User: A tyrosine on a helix, flanked by hydrophobic and polar side chains, marks this site on the BTB domain of Kelch repeat and BTB domain-containing protein 2 from Ectromelia virus.

The target sequence is: CDVIITIGDGEEIKAHKTILAAGSKYFRTLFTTPMIIRDLVTRVNLQMFDKDAVKNIVQYLYNRHISSMN

The starting minibinder is: PSLSERAKEPKYRQVVEDAVREGKLLVPRAAKMSSLEGKREFARFVAQEMLDNAGIDDDDLFDLLYDIFMVYAVAPPGEHERKSEEVLARHLN

This is the structural model for those sequences.
């Protein structure tokens, strides 16, 4: 993975930027903003959202990505 | 012009068709473990993302898509088609 998402209880979700950005303008914009990165993995804080909602959004984007390949 | 008239545009029609398809296929699976508030946040996110990806900024269309996704997120599977048709009729009459 190349992104770690922190959600409401401090839990971390590992993900791939290409999958999130392919299905979401929000993530696409977030990942194309220039920044100085010391690590190979980008960290994103989404603790302001309901943690179940964030988990379902990530799962939705992965499921949609898999369905679009078929 | 009313949402019904605007919905005749090809890109609006495509977005509505896509929303029904996504509602059938992906939303029930993705929403399965969420609380009611989590389902609402999820439905708002997906509705907005579909409009953003289509390049549409239309609050009335957002409300239609949100209602479609909430049917698939909360209603029993046997009622999805009927309730989604009621949503479409309510918004597009």
């Amino acid at each position: 993975c190349d992104v770690i998402i922190t959600i409401g209880d401090g839990e971390e979700i590992k993900a791939h930027k290409t999958i999130l950005a392919a299905g979401s303008k929000y993530f696409r914009t977030l990942f194309t903003t220039p920044m100085i990165i010391r690590d190979l993995v980008t960290r994103v804080n989404l603790q302001m959202f309901d943690k179940d909602a964030v988990k379902n959004i990530v799962q939705y984007l992965y499921n949609r990505h898999i369905s679009s390949m078929n | 012009p009313s949402l019904s008239e605007r919905a005749k545009e090809p890109k609006y029609r495509q977005v509505v068709e896509d929303a029904v398809r996504e509602g059938k296929l992906l939303v029930p699976r993705a929403a399965k473990m969420s609380s009611l508030e989590g389902k609402r946040e999820f439905a708002r996110f997906v509705a907005q993302e579909m409009l953003d990806n289509a390049g549409i900024d239309d609050d009335d269309l957002f409300d239609l898509l949100y209602d479609i996704f909430m049917v698939y997120a909360v209603a029993p599977p046997g009622e999805h088609e009927r309730k989604s048709e009621e949503v479409l009729a309510r918004h597009l009459n």

How are its mutants compared?

Expert: Each is set against the parent, the best design up to that point. The structures and the effect of every mutation are computed, not measured.

User: With leucine in place of the binder's Phe45, does predicted binding match, exceed or fall short of the parent's?

Expert: It falls far short. Phe45, on helix 3, rests against the target's Ser24 and Ile57, whereas the mutant cannot be placed reliably on the target. Leucine may be too small to replace the ring.

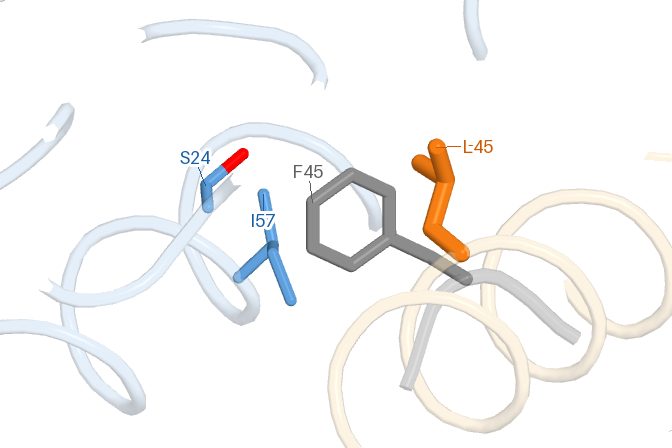
Leucine (orange) in place of the binder's Phe45 (gray), with the target's Ser24 and Ile57 in blue. Only one of the repeated predictions is pictured each time, with dashes for its possible hydrogen bonds; the description keeps to bonds found in a majority of the models.

User: Is leucine in place of Phe42 tolerated without loss of affinity?

Expert: No, predicted affinity drops. This helix 3 phenylalanine lies against the target's Asn56 and Ile57. With leucine, no dependable bound arrangement emerges, which suggests that the ring helps seat the helix.

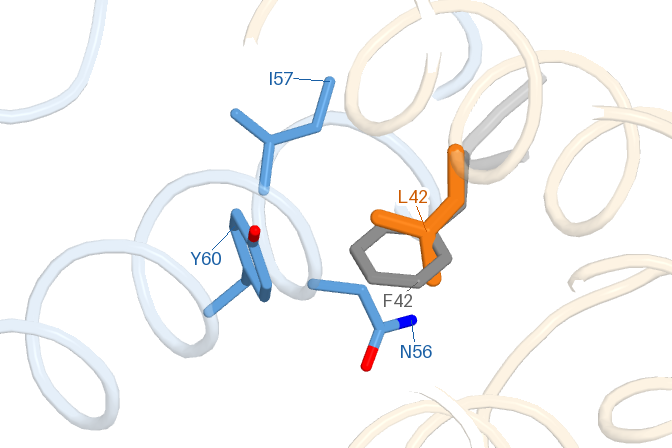
Leucine in place of Phe42, with the target's Asn56, Ile57 and Tyr60.

User: Can the mutant with glutamine in place of Glu41 out-bind the parent?

Expert: Yes, it is predicted to, and it becomes the parent. On helix 3, glutamine keeps glutamate's hydrogen bond to the backbone of the target's Asp50 and also settles against that residue and neighboring Phe49. A neutral amide probably approaches the acidic aspartate more easily.

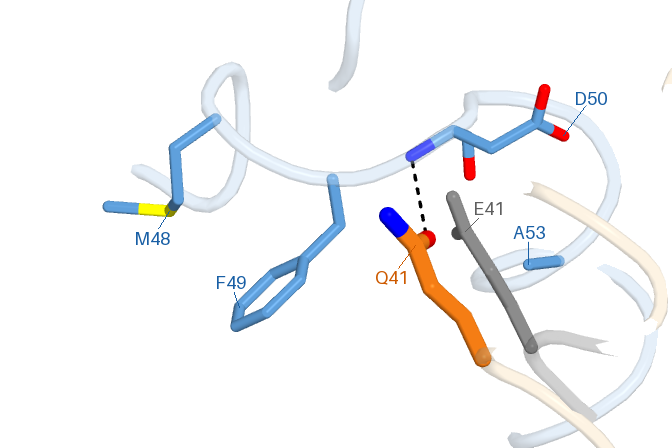
Glutamine in place of Glu41, with the target's Phe49 and Asp50.

User: Any binding benefit from aspartate in place of Phe42?

Expert: None. It's a large predicted liability. In this parent, Phe42 spans the target's Asn56, Ile57 and Tyr60. Aspartate reaches only Asn56, and the binder's Phe45 loses the target's Leu61. A short, charged group seems ill suited to this largely nonpolar patch.

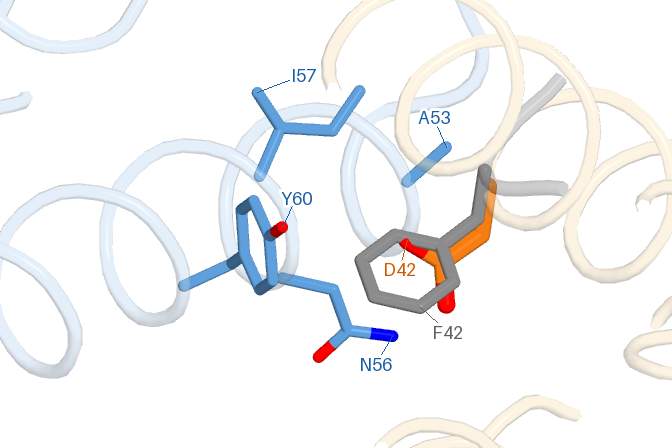
Aspartate in place of Phe42, with the target's Asn56, Ile57 and Tyr60.

User: With Gln41 present, does leucine in place of Phe45 retain, improve or weaken binding?

Expert: It greatly weakens predicted binding. The parent's ring meets the target's Ile57, Tyr60 and Leu61, while the mutant again has no trustworthy placement. Hydrophobic character alone appears insufficient.

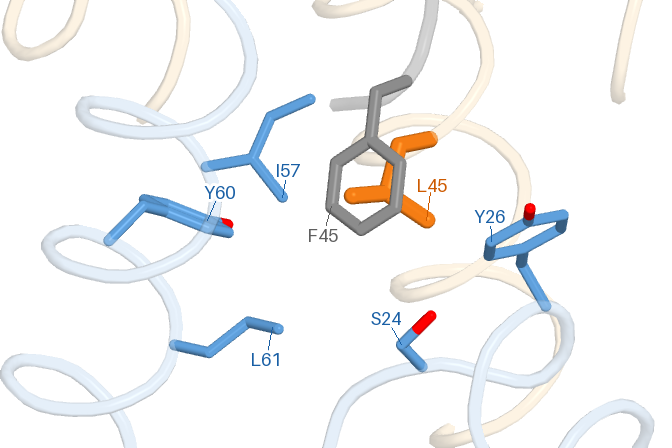
Leucine in place of Phe45, with target residues including Ile57, Tyr60 and Leu61.

User: Does the binder tolerate histidine in place of Met33?

Expert: No, modelled affinity is lost. This loop methionine touches the target's Asp52 and Ala53, but histidine finds no lasting partner. The binder's Glu22 gains bonds to the target's Tyr60 and Arg64, yet its Ser35, Gln41 and Phe45 all lose contacts. Flexible methionine may help hold the binder in a better position.

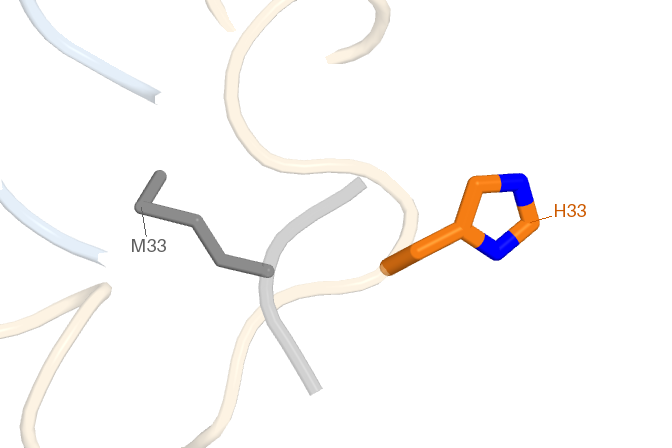
Histidine in place of Met33, with the parent overlaid on the mutant's pose and no target residue near enough to draw.

User: Can leucine in place of Phe42 beat the parent now that both carry Gln41?

Expert: No, its predicted binding falls short. Where phenylalanine covers the target's Asn56, Ile57 and Tyr60, leucine only grazes Ile57. It probably lacks the ring's reach.

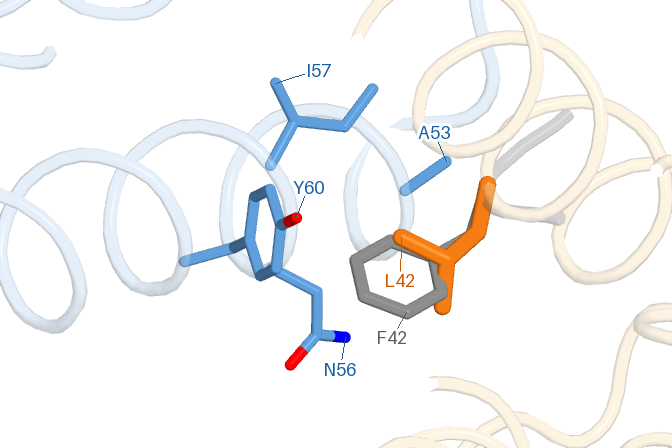
Leucine in place of Phe42, with the target's Ala53, Asn56, Ile57 and Tyr60.

User: Is anything gained from glutamine in place of the binder's Asn53?

Expert: No benefit and no harm are predicted, so Asn53 stays. Either amide on helix 3 merely brushes the target's Arg64, and the extra length finds nothing new.

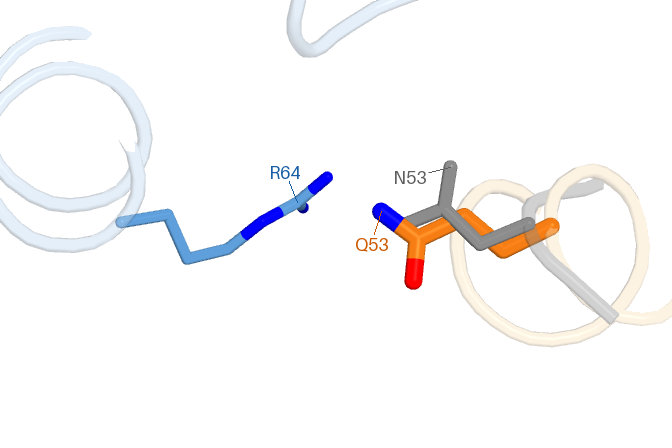
Glutamine in place of Asn53, with the target's Arg64.

User: Does the mutant with tyrosine in place of Arg29 match, exceed or trail the parent?

Expert: It far exceeds it in predicted binding, so Tyr29 joins Gln41 in the parent. Arginine, on helix 2, lies against the target's Asn56 and Tyr60. Tyrosine instead meets the target's Gln59 and Tyr60 and hydrogen-bonds to its Asn63. The binder's Glu22 also gains packing and a hydrogen bond with Tyr60, and its Lys32 reaches Asn56. A rigid ring with a polar tip plausibly suits this mix of aromatic and amide groups.

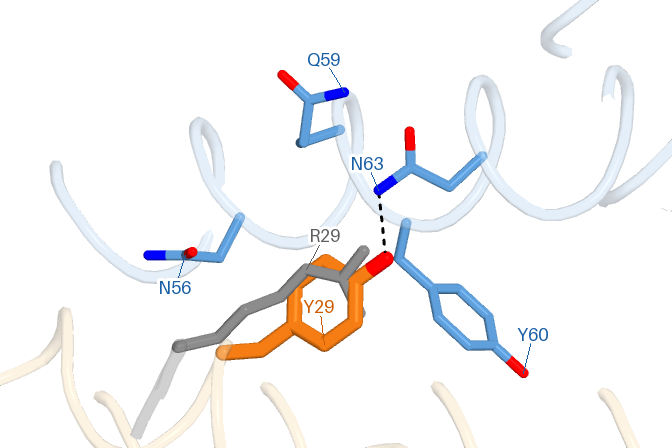
Tyrosine in place of Arg29, with the target's Asn56, Gln59, Tyr60 and Asn63.

User: Is affinity preserved with methionine in place of Phe45?

Expert: No, the computed loss is large. Methionine keeps the target's Ile57 but trades its Ser24 and Leu61 for Phe49, and the binder's Glu22, Lys32 and Met33 lose some packing. A flexible chain may not brace the interface as a ring does.

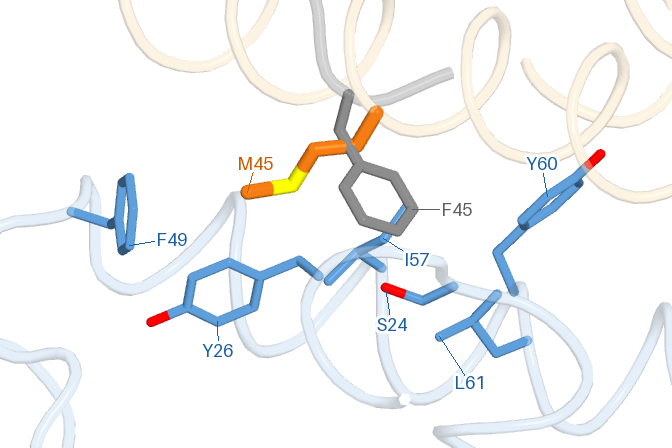
Methionine in place of Phe45, with target residues including Ser24, Phe49, Ile57 and Leu61.

User: Can arginine in place of Gln41 give tighter binding than the parent's?

Expert: No, it is predicted to fall far short. Arginine still touches the target's Phe49 but gives up both the packing and the backbone hydrogen bond at Asp50. The binder's Phe42 also loses the target's Asn56. Fit appears to matter more here than an opposite charge near the aspartate.

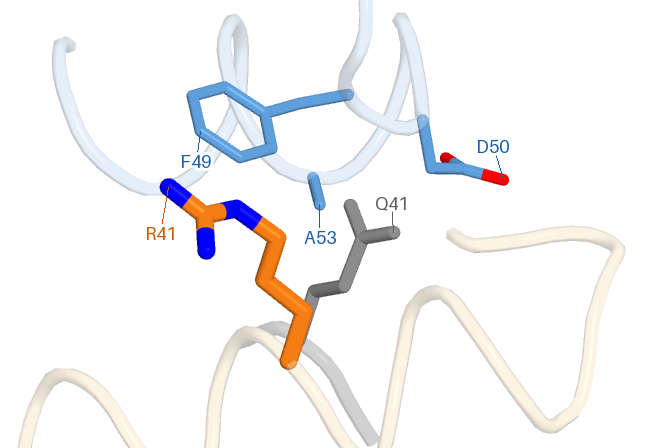
Arginine in place of Gln41, with the target's Phe49, Asp50 and Ala53.

User: Any benefit from asparagine in place of the binder's Glu49?

Expert: Yes, a predicted benefit, and Asn49 is carried forward. On helix 3, glutamate touches the target's Ser24 and hydrogen-bonds to it and to the backbone of Lys25. Asparagine bonds instead to the backbone of the target's Gly23. A shorter, neutral side chain may fit more comfortably, though the contacts alone don't explain the gain.

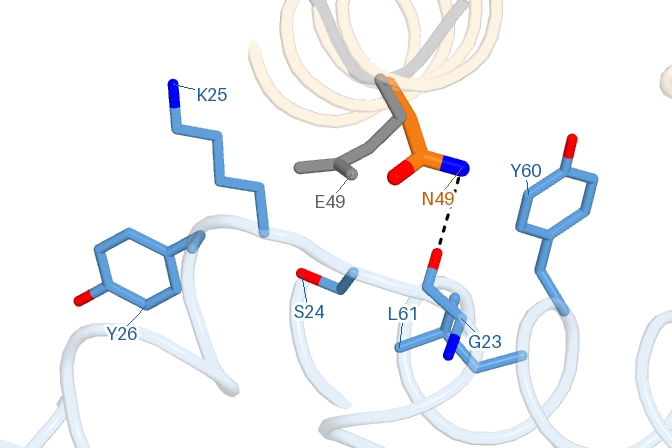
Asparagine in place of Glu49, with target residues including Gly23, Ser24 and Lys25.

User: Does arginine in place of Lys8 retain, raise or lower binding?

Expert: It retains about the same predicted binding, and Lys8 stays. Neither side chain makes sustained contact with the target from helix 1, and the charge is conserved.

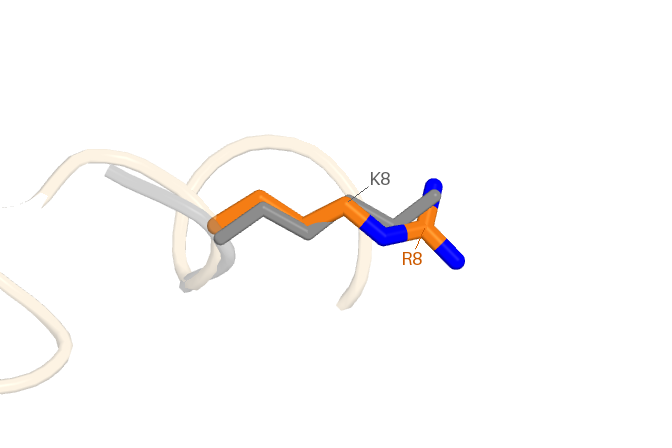
Arginine in place of Lys8, with no target residue close enough to draw.

User: Is arginine in place of Lys32 tolerated?

Expert: Yes, with expected affinity essentially unchanged, so the parent stands. Lysine on helix 2 leans on the target's Asn56, while arginine skims the target's Asp52, Asn56 and Gln59. Broader but lighter contact seems an even trade.

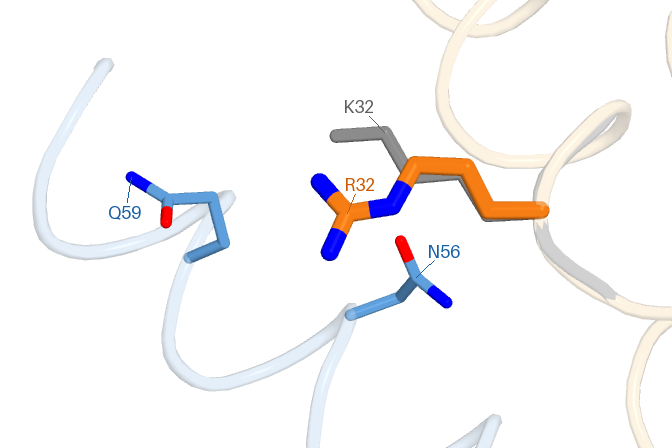
Arginine in place of Lys32, with the target's Asn56 and Gln59.

User: Can the mutant with asparagine in place of the binder's Asp52 out-bind the parent?

Expert: No, it falls short in the prediction. Both versions of this helix 3 residue rest against the target's Lys25, so the contacts don't account for the difference. Losing a negative charge near the lysine is a plausible cause.

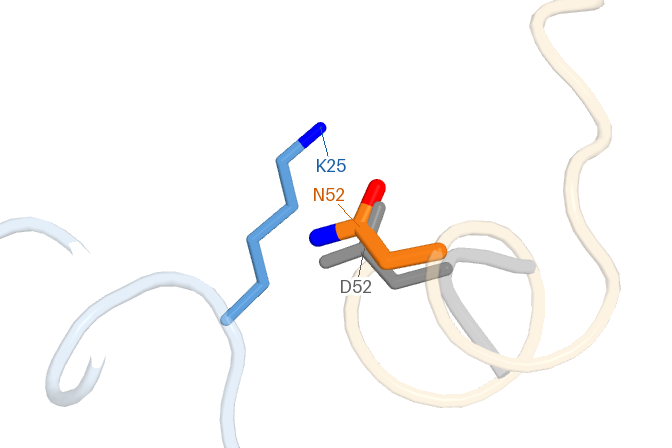
Asparagine in place of the binder's Asp52, with the target's Lys25.

User: Does binding gain anything from valine in place of Phe45?

Expert: Nothing. It's a severe predicted liability. Valine keeps the target's Ile57 but misses Ser24 and Leu61. The binder's Gln41 lets go of the target's Asp50, and the binder's Asp52 leaves the target's Lys25 for a salt bridge with Arg28. Helix 3 seems to shift around the smaller side chain, and its new contacts don't compensate.

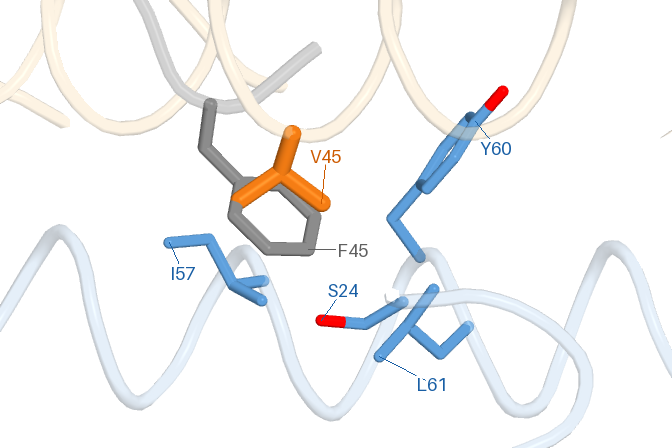
Valine in place of Phe45, with the target's Ser24, Ile57, Tyr60 and Leu61.

User: With isoleucine in place of Leu26, is binding equal to, above or below the parent's?

Expert: It is predicted to be about equal, and Leu26 stays. Leucine on helix 2 touches the target's Tyr60, while isoleucine has no consistent contact. That touch apparently adds little, perhaps because other binder residues also cover the ring.

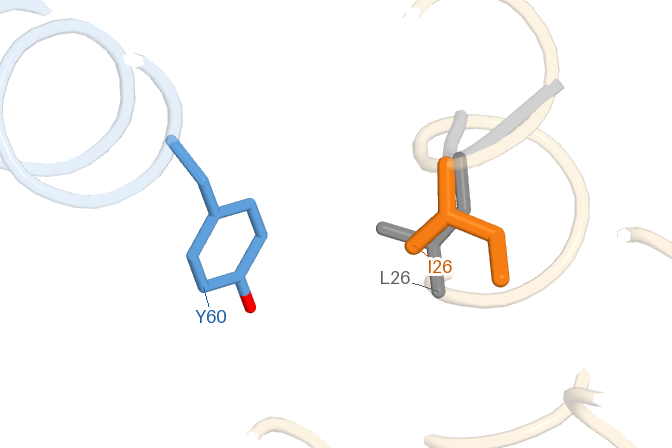
Isoleucine in place of Leu26, with the target's Tyr60.

User: Can the binder accept lysine in place of Leu88 without losing affinity?

Expert: Yes, modelled affinity is about the same, though the mutation isn't kept. Neither residue engages the target from helix 5. The binder's Phe45 loses touch with the target's Ser24, at no evident cost.

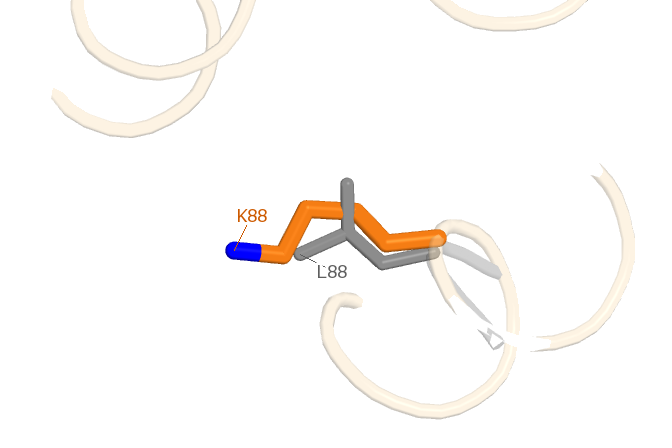
Lysine in place of Leu88, with no target residue near enough to show.

User: With Asn49 present, can methionine in place of Phe45 outdo the parent?

Expert: No, predicted binding is far weaker. Methionine meets the target's Phe49, Ala53 and Ile57, leaving Ser24 and Leu61. The binder's Lys32, Ser35 and Phe42 lose their respective contacts with the target's Asn56, Asp50 and Tyr60. As with leucine and valine, the missing ring is the likely cause.

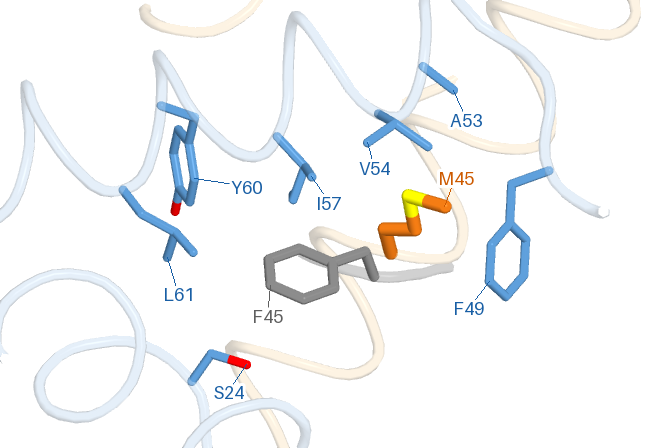
Methionine in place of Phe45, with target residues including Phe49, Ala53, Ile57 and Leu61.

User: Which design comes out best overall?

Expert: The one with tyrosine in place of Arg29, glutamine in place of Glu41 and asparagine in place of Glu49. It is predicted to bind far better than the start, with a confidently modelled interface.

Its sequence is: PSLSERAKEPKYRQVVEDAVREGKLLVPYAAKMSSLEGKRQFARFVAQNMLDNAGIDDDDLFDLLYDIFMVYAVAPPGEHERKSEEVLARHLN

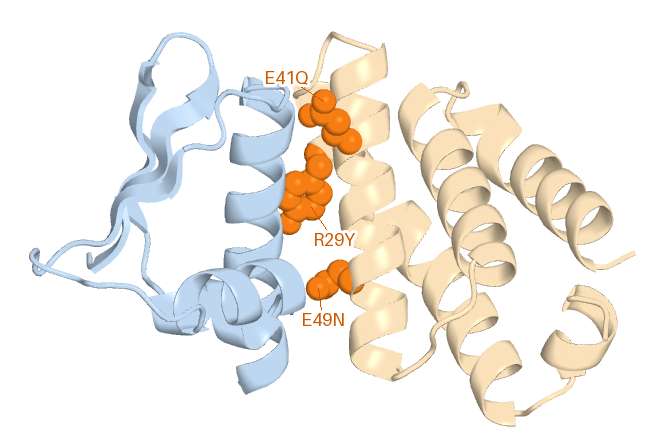
The whole final complex, with the target pale blue, the binder pale orange and the side chains that differ from the start as orange spheres.

User: What does this target want from a binder?

Expert: The predictions favor an aromatic center. The binder's Phe42 and Phe45 together cover the target's Ile57, Tyr60 and Leu61, while its Tyr29 adds a ring against Tyr60 and a hydrogen bond to the target's Asn63.

Around that center, they favor neutral amides at binder positions 41 and 49, bonded to the target's backbone at Asp50 and Gly23. They also prefer methionine to histidine at binder position 33, and an acidic side chain at binder position 52 beside the target's Lys25.

They argue against smaller, nonaromatic replacements for either phenylalanine, even hydrophobic ones, and against arginine at position 41. Binder positions 8, 26, 32, 53 and 88 accept the mutations tried with little predicted effect.